# Shaping a minibinder for a DUF1653 protein

A tryptophan sits on a strand of our target, a DUF1653 domain-containing protein from Magnetococcus massalia, in a site that also takes in tyrosines, acidic residues and helices. What should a 67-residue minibinder offer this surface?

Target sequence: MGRTEDMTWNYRLCKHPNGHYSLNEVYYNDDGTPYAMTESAVGFVADEDEGPDEVIGGLEMALKDAKERPLFEVPKEWKDSDAGGKLEKRDEQDEEDQEALREMIEEMQAHSRKMFETIEIGTEFHTSSGVWRCTDKGTRTIIAIKLDSKDKSLYSGPPYMVMEYVHDEHDLEDAALSKESWVQKFCKD

Starting binder: MRRFSLFIFDDPRDSRDSRVVRYLAALRSRGFDPRDFRLEVDGVRYRIRRVRLADGELGYAIFELAR

Computed backbone of the complex, before any changes:
């Protein structure tokens, strides 16, 4: 997963510098020192497809952690050290944001499938990193060269004088067939 | 204790070795920054929780959910 996989977390009963108590998630370096926490007190919510047992499981884990560990006194020198004692006041906004995110992910995945279906060998396309030309097409991937030189002889091939790069389904979510289309789709103000 | 991964927002040299991190960066570039959400990548479900480091920097804690 990455270089940070050695880190751990648990629930803690926290006492904030302003005297308030809350239950938060606390995050630890691999040497066991705390270095981060949730921005607000935890709530136990499950999505529709997770069922009520997910809530119960979270409550059980939190209760076990809270009983087994001493009170965590949040250091006053941590920035915004009192903020974590408040309940999140944005539950409705968080739910709206979650639904919008699911819809955006579905749109991105649909866009990627359409780009994969549309791009053929020789097709030029645009991403945030530049302009590309497809040189080969696999079952689920596009192979492309980056068109960033005035010297067109670099782009003759195969074999090509420039490196070929793999574009998978996630890379194609950022793609468009023209600069204008790319700006319209991805550069909203 | 379950393991997690951390993605820190304003690190221009942040590694994008994992697909989840690349996807989160792409979503964030489109203006999405919710505090607690779910994400599915290649059939694996994740819980993503925004966290604050001691110095005030923000990041996402990434938890792989069991099936």

All structures and binding effects here are computed, not measured, and may be mistaken. Each variant is compared with the parent sequence, the best design so far. Mutations are always in the binder.

## 1. Positions 1, 36 and 52

Is it harmful or helpful to change M to T at position 1, D to L at 36 and R to H at 52?

Prediction: Harmful, apparently. In the parent, binder R52 pairs backbones with target M37 and forms salt bridges with target E39 and D80. Histidine is shorter and mostly neutral, so it may not replace those bridges, but the variant has no reliable pose to inspect.

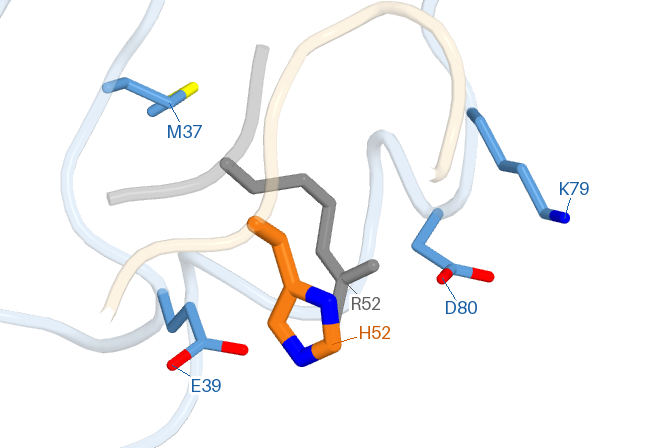
R to H at position 52, overlaid on the parent pose near target M37, E39 and D80, with the old side chain gray, the new orange and the target blue. Only one of the repeated predictions is pictured each time, with dashes for its possible hydrogen bonds; the text follows the consensus of the predictions, so the two can differ.

## 2. Positions 36 and 63

Is a colleague right that D to A at position 36 with F to H at 63 weakens binding?

Prediction: No, it binds more strongly, and becomes the parent. Binder H63 keeps phenylalanine's packing against target W9 and Y27 while adding hydrogen bonds to target E25 and Y27. A polar ring seems to suit this spot, though A36, which only grazes the target, may contribute.

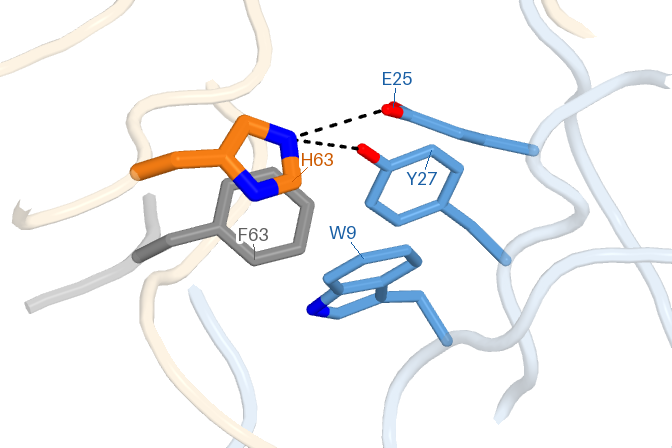
F to H at position 63, beside target W9, E25 and Y27.

## 3. Positions 1 and 45

Does M to R at position 1 with R to S at 45 outperform the parent?

Prediction: No, binding is on par, and the parent stays. Neither residue at position 1 holds a contact. Binder R45 gives up salt bridges to target D49 and E50, but the pose shifts and binder R2 gains one to target D65, perhaps compensating.

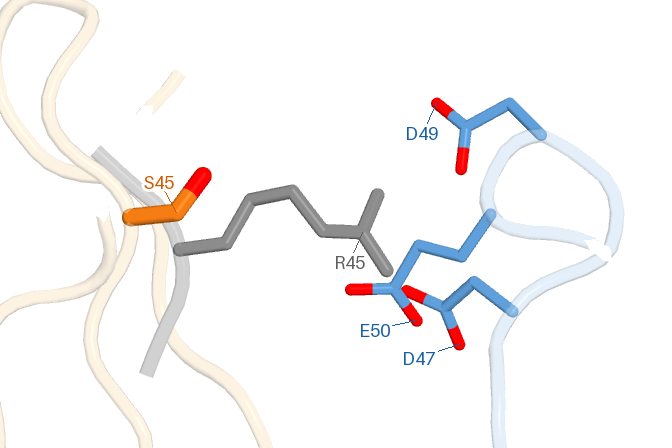
R to S at position 45, near target D47, D49 and E50.

## 4. Positions 29, 51 and 53

Would we regret ordering S to A at position 29, V to I at 51 and L to F at 53?

Prediction: No, binding improves, and we carry all three forward. Binder I51 keeps valine's contacts with target Y27, M37 and T38, while binder F53 reaches target Y35 as well as A36. Larger nonpolar side chains plausibly fill this surface better. Position 29 remains peripheral.

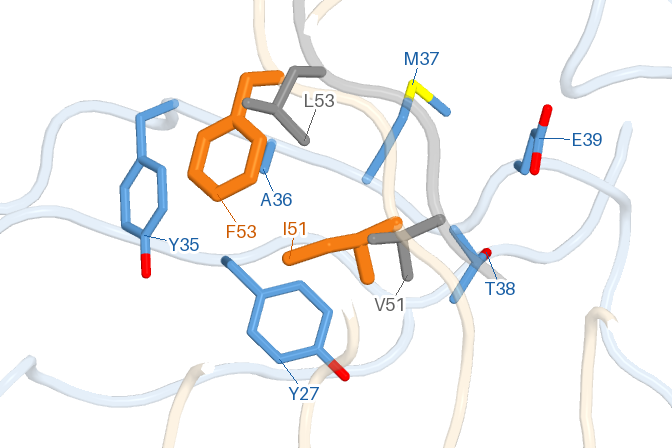
V to I at position 51 and L to F at 53, against target Y27, Y35, A36, M37 and T38.

## 5. Positions 39 and 58

Do L to V at position 39 and L to I at 58 improve recognition of the target?

Prediction: No, recognition worsens. Binder position 39 still meets target L101, and 58 still brushes target E39, so their contacts explain little. Elsewhere, binder R50 loses its backbone hydrogen bond to target E39.

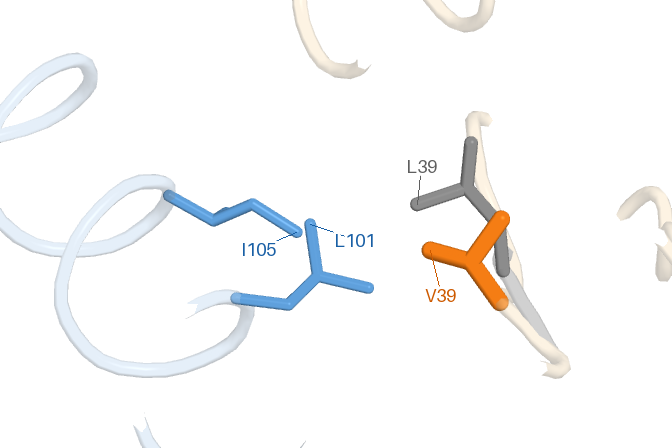
L to V at position 39, near target L101 and I105.

## 6. Positions 26, 30 and 36

Do A to E at position 26, R to E at 30 and A to G at 36 help or harm?

Prediction: They harm binding greatly. Binder A26 and R30 both rest on target M108; the glutamates lose that contact and the pose shifts. Negative charge probably suits this nonpolar patch on an acidic helix poorly, and glycine may loosen the binder's strand.

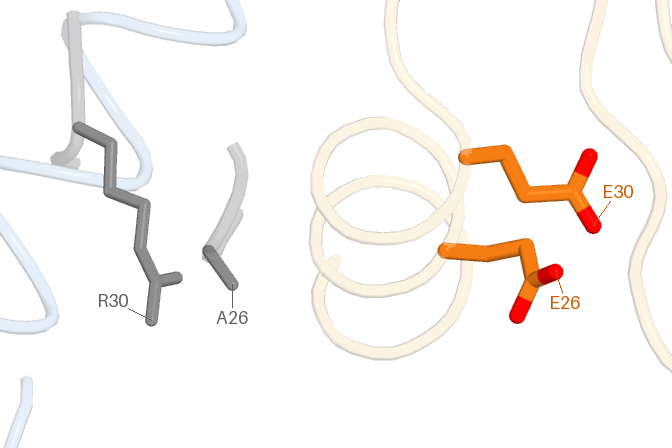
R to E at position 30 and A to E at 26, with no target residue close enough to draw.

## 7. Positions 28, 47 and 52

Is it true that R to P at position 28, R to A at 47 and R to Y at 52 give poorer binding?

Prediction: Yes, they do, and the pose is different. Binder Y52 keeps the backbone bond to target M37 and touches more residues, but cannot form salt bridges with target E39 and D80. Binder R47's bridge to target E25 also goes, and proline may distort the binder's helix.

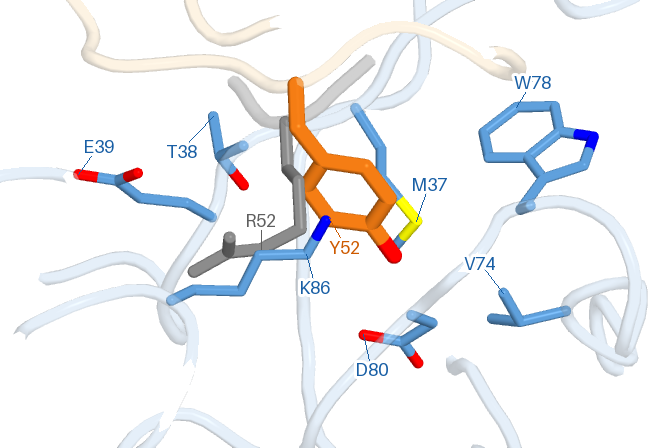
R to Y at position 52, among target M37, T38, E39, W78 and D80.

## 8. Positions 19, 23 and 61

Is it correct that R to Y at position 19, Y to R at 23 and A to G at 61 beat the parent?

Prediction: No, the variant falls far behind. Binder R19 bonds to target H170 and E173, and binder Y23 lies against target I105 and M108 while hydrogen-bonding to E173. In the shifted pose, their replacements meet target F186 and D174 instead, and binder G61 leaves target Y27.

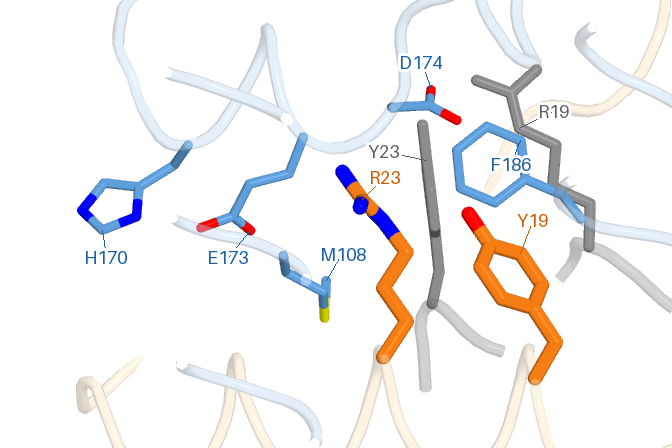
Y to R at position 23 and R to Y at 19, near target M108, H170, E173, D174 and F186.

## 9. Positions 52, 55 and 56

Would we be sorry to order R to E at position 52, D to E at 55 and G to E at 56?

Prediction: Probably; binding gets much worse, and no dependable pose emerges. Binder E52 would face target E39 and D80, likely turning attraction into repulsion. In the parent, positions 55 and 56 only skim target K79.

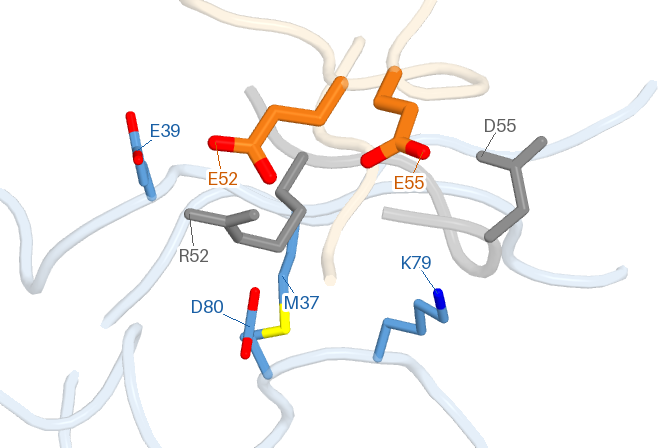
R to E at position 52 and D to E at 55, overlaid on the parent pose near target E39, K79 and D80.

## 10. Positions 29 and 54

Is the target better recognized with A to I at position 29 and A to W at 54?

Prediction: No, recognition declines. Binder W54 retains alanine's backbone bonds to target Y35 and K79 and adds packing on Y35, while binder I29 loses faint contacts with target F186 and K188. These changes do not readily explain the decline.

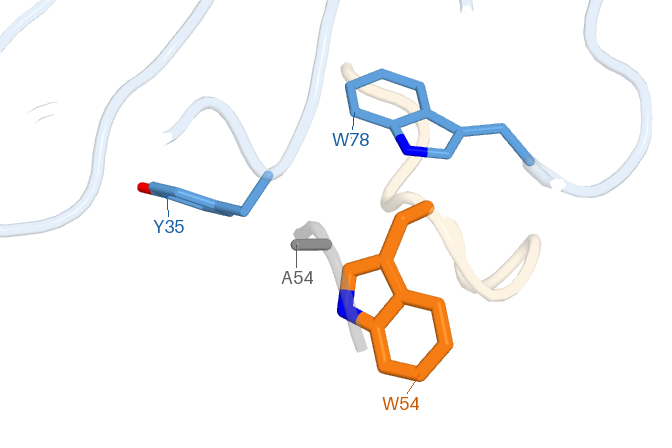
A to W at position 54, beside target Y35 and W78.

## 11. Positions 3, 49 and 52

Are R to Q at position 3, R to S at 49 and R to V at 52 harmful or helpful?

Prediction: Very harmful, apparently. The three binder arginines form salt bridges with target E5 (R3), E25 (R49), and E39 and D80 (R52). All these vanish and the pose shifts, suggesting that charge pairing helps position the binder.

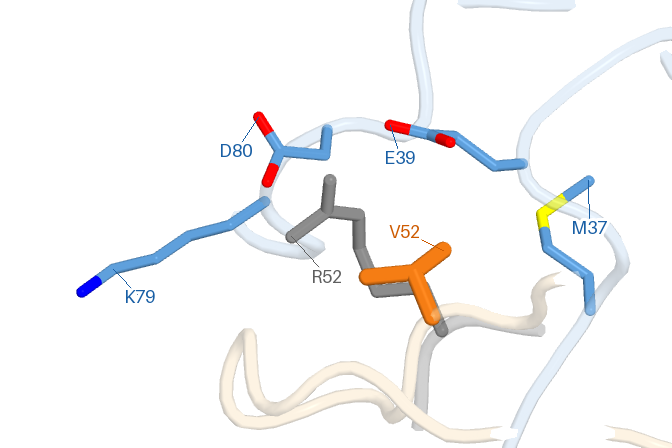
R to V at position 52, near target M37, E39, K79 and D80.

## 12. Positions 25, 33 and 34

Suppose a colleague expects weaker binding from A to R at position 25, D to L at 33 and P to L at 34. Do you agree?

Prediction: Binding is stronger, and this becomes the parent. Binder L34 keeps proline's contact with target D97 and adds target L101, plausibly extending the nonpolar packing. Binder R25 hardly reaches target S128 and L33 makes no lasting contact, but binder R22 gains a salt bridge to target D174.

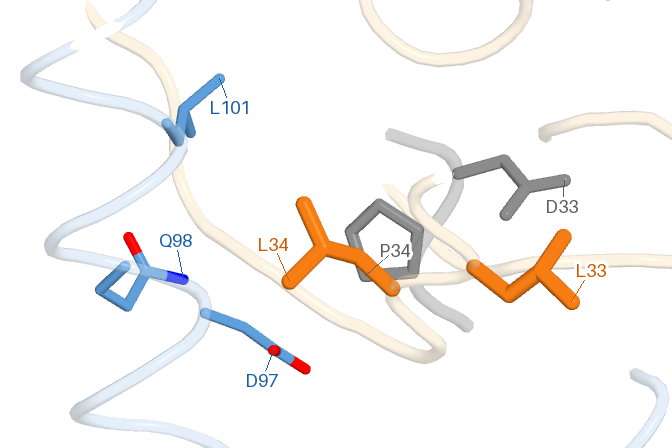
P to L at position 34 and D to L at 33, near target D97, Q98 and L101.

## 13. Positions 23, 25 and 52

Can we say that Y to S at position 23, R to V at 25 and R to Y at 52 outperform the parent?

Prediction: No, they underperform badly, with a shifted pose. Binder S23 loses tyrosine's packing on target I105 and M108 and its hydrogen bond to target E173. Binder Y52 again forfeits the bridge to target E39, while position 25 stays marginal.

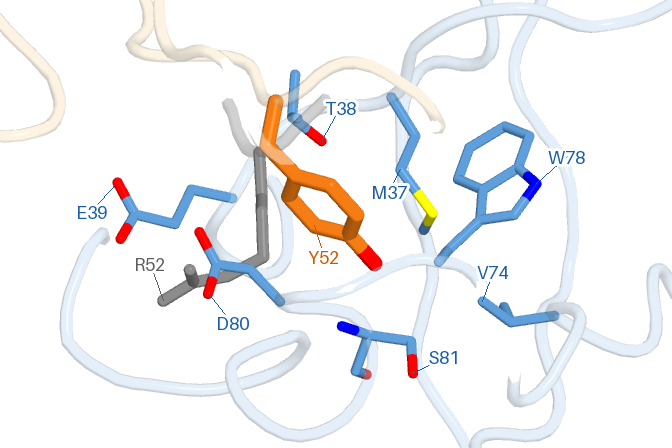
R to Y at position 52, among target M37, E39, W78, D80 and S81.

## 14. Positions 8, 47 and 61

Is I to F at position 8, R to A at 47 and A to K at 61 an order we would regret?

Prediction: Probably; binding drops sharply. Target E25 trades its salt bridge with binder R47 for one with K61, and binder F8 just brushes target M1. Lysine may crowd the space beside target Y27, where alanine fits; binder L6 also loses target Y35.

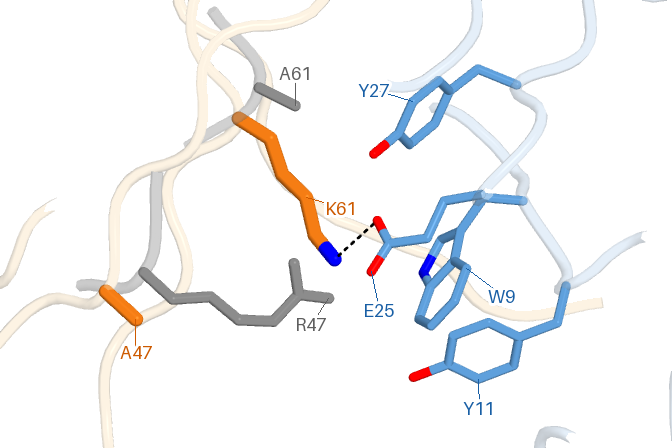
A to K at position 61 and R to A at 47, near target W9, Y11, E25 and Y27.

## 15. Positions 2 and 32

Do R to I at position 2 and F to L at 32 confer better recognition?

Prediction: Yes, recognition improves, and both are kept. Binder R2 loses a salt bridge to target E54 and F32 its contact with target A100, so the gain has no local explanation. Elsewhere, binder A36 and R38 pick up target E92 and Q93.

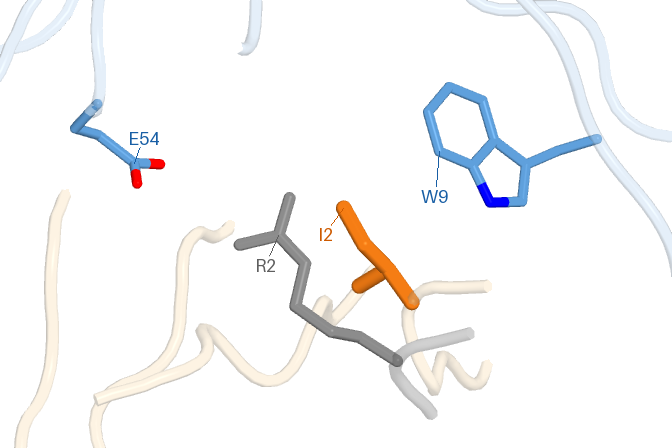
R to I at position 2, near target W9 and E54.

## What the target wants

Variant 15 is the best design, predicted to bind far better than the start, with a confidently modelled interface.

Final binder: MIRFSLFIFDDPRDSRDSRVVRYLRALRARGLLLRAFRLEVDGVRYRIRRIRFADGELGYAIHELAR

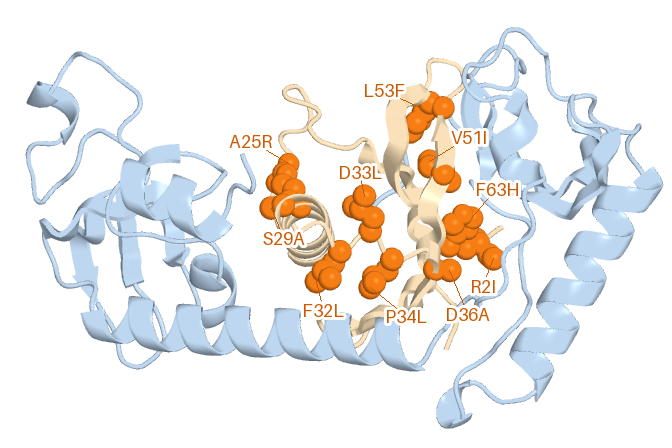
The final complex, target pale blue and binder pale orange, with side chains changed from the start as orange spheres.

Because mutations always come in groups, advice on single positions is inference. Along the target's strands, the predictions favor a binder with histidine at 63 against target W9 and Y27, alanine at 61, and nonpolar I51 and F53 over target Y35 to T38. Binder positions 50, 52 and 54 supply backbone hydrogen bonds.

They also favor arginines facing the target's acids: binder R52 for E39 and D80, and R47 and R49 for E25. Every variant replacing R52 fares worse, whereas R45 appears dispensable.

Against the target's helices, they favor binder Y23, A26, L27 and L34 covering target L101, M104, I105 and M108, with binder R19 and R30 alongside. They disfavor glutamate at binder positions 26, 30 and 52, serine or arginine at 23, and possibly extra bulk at 54 and 61.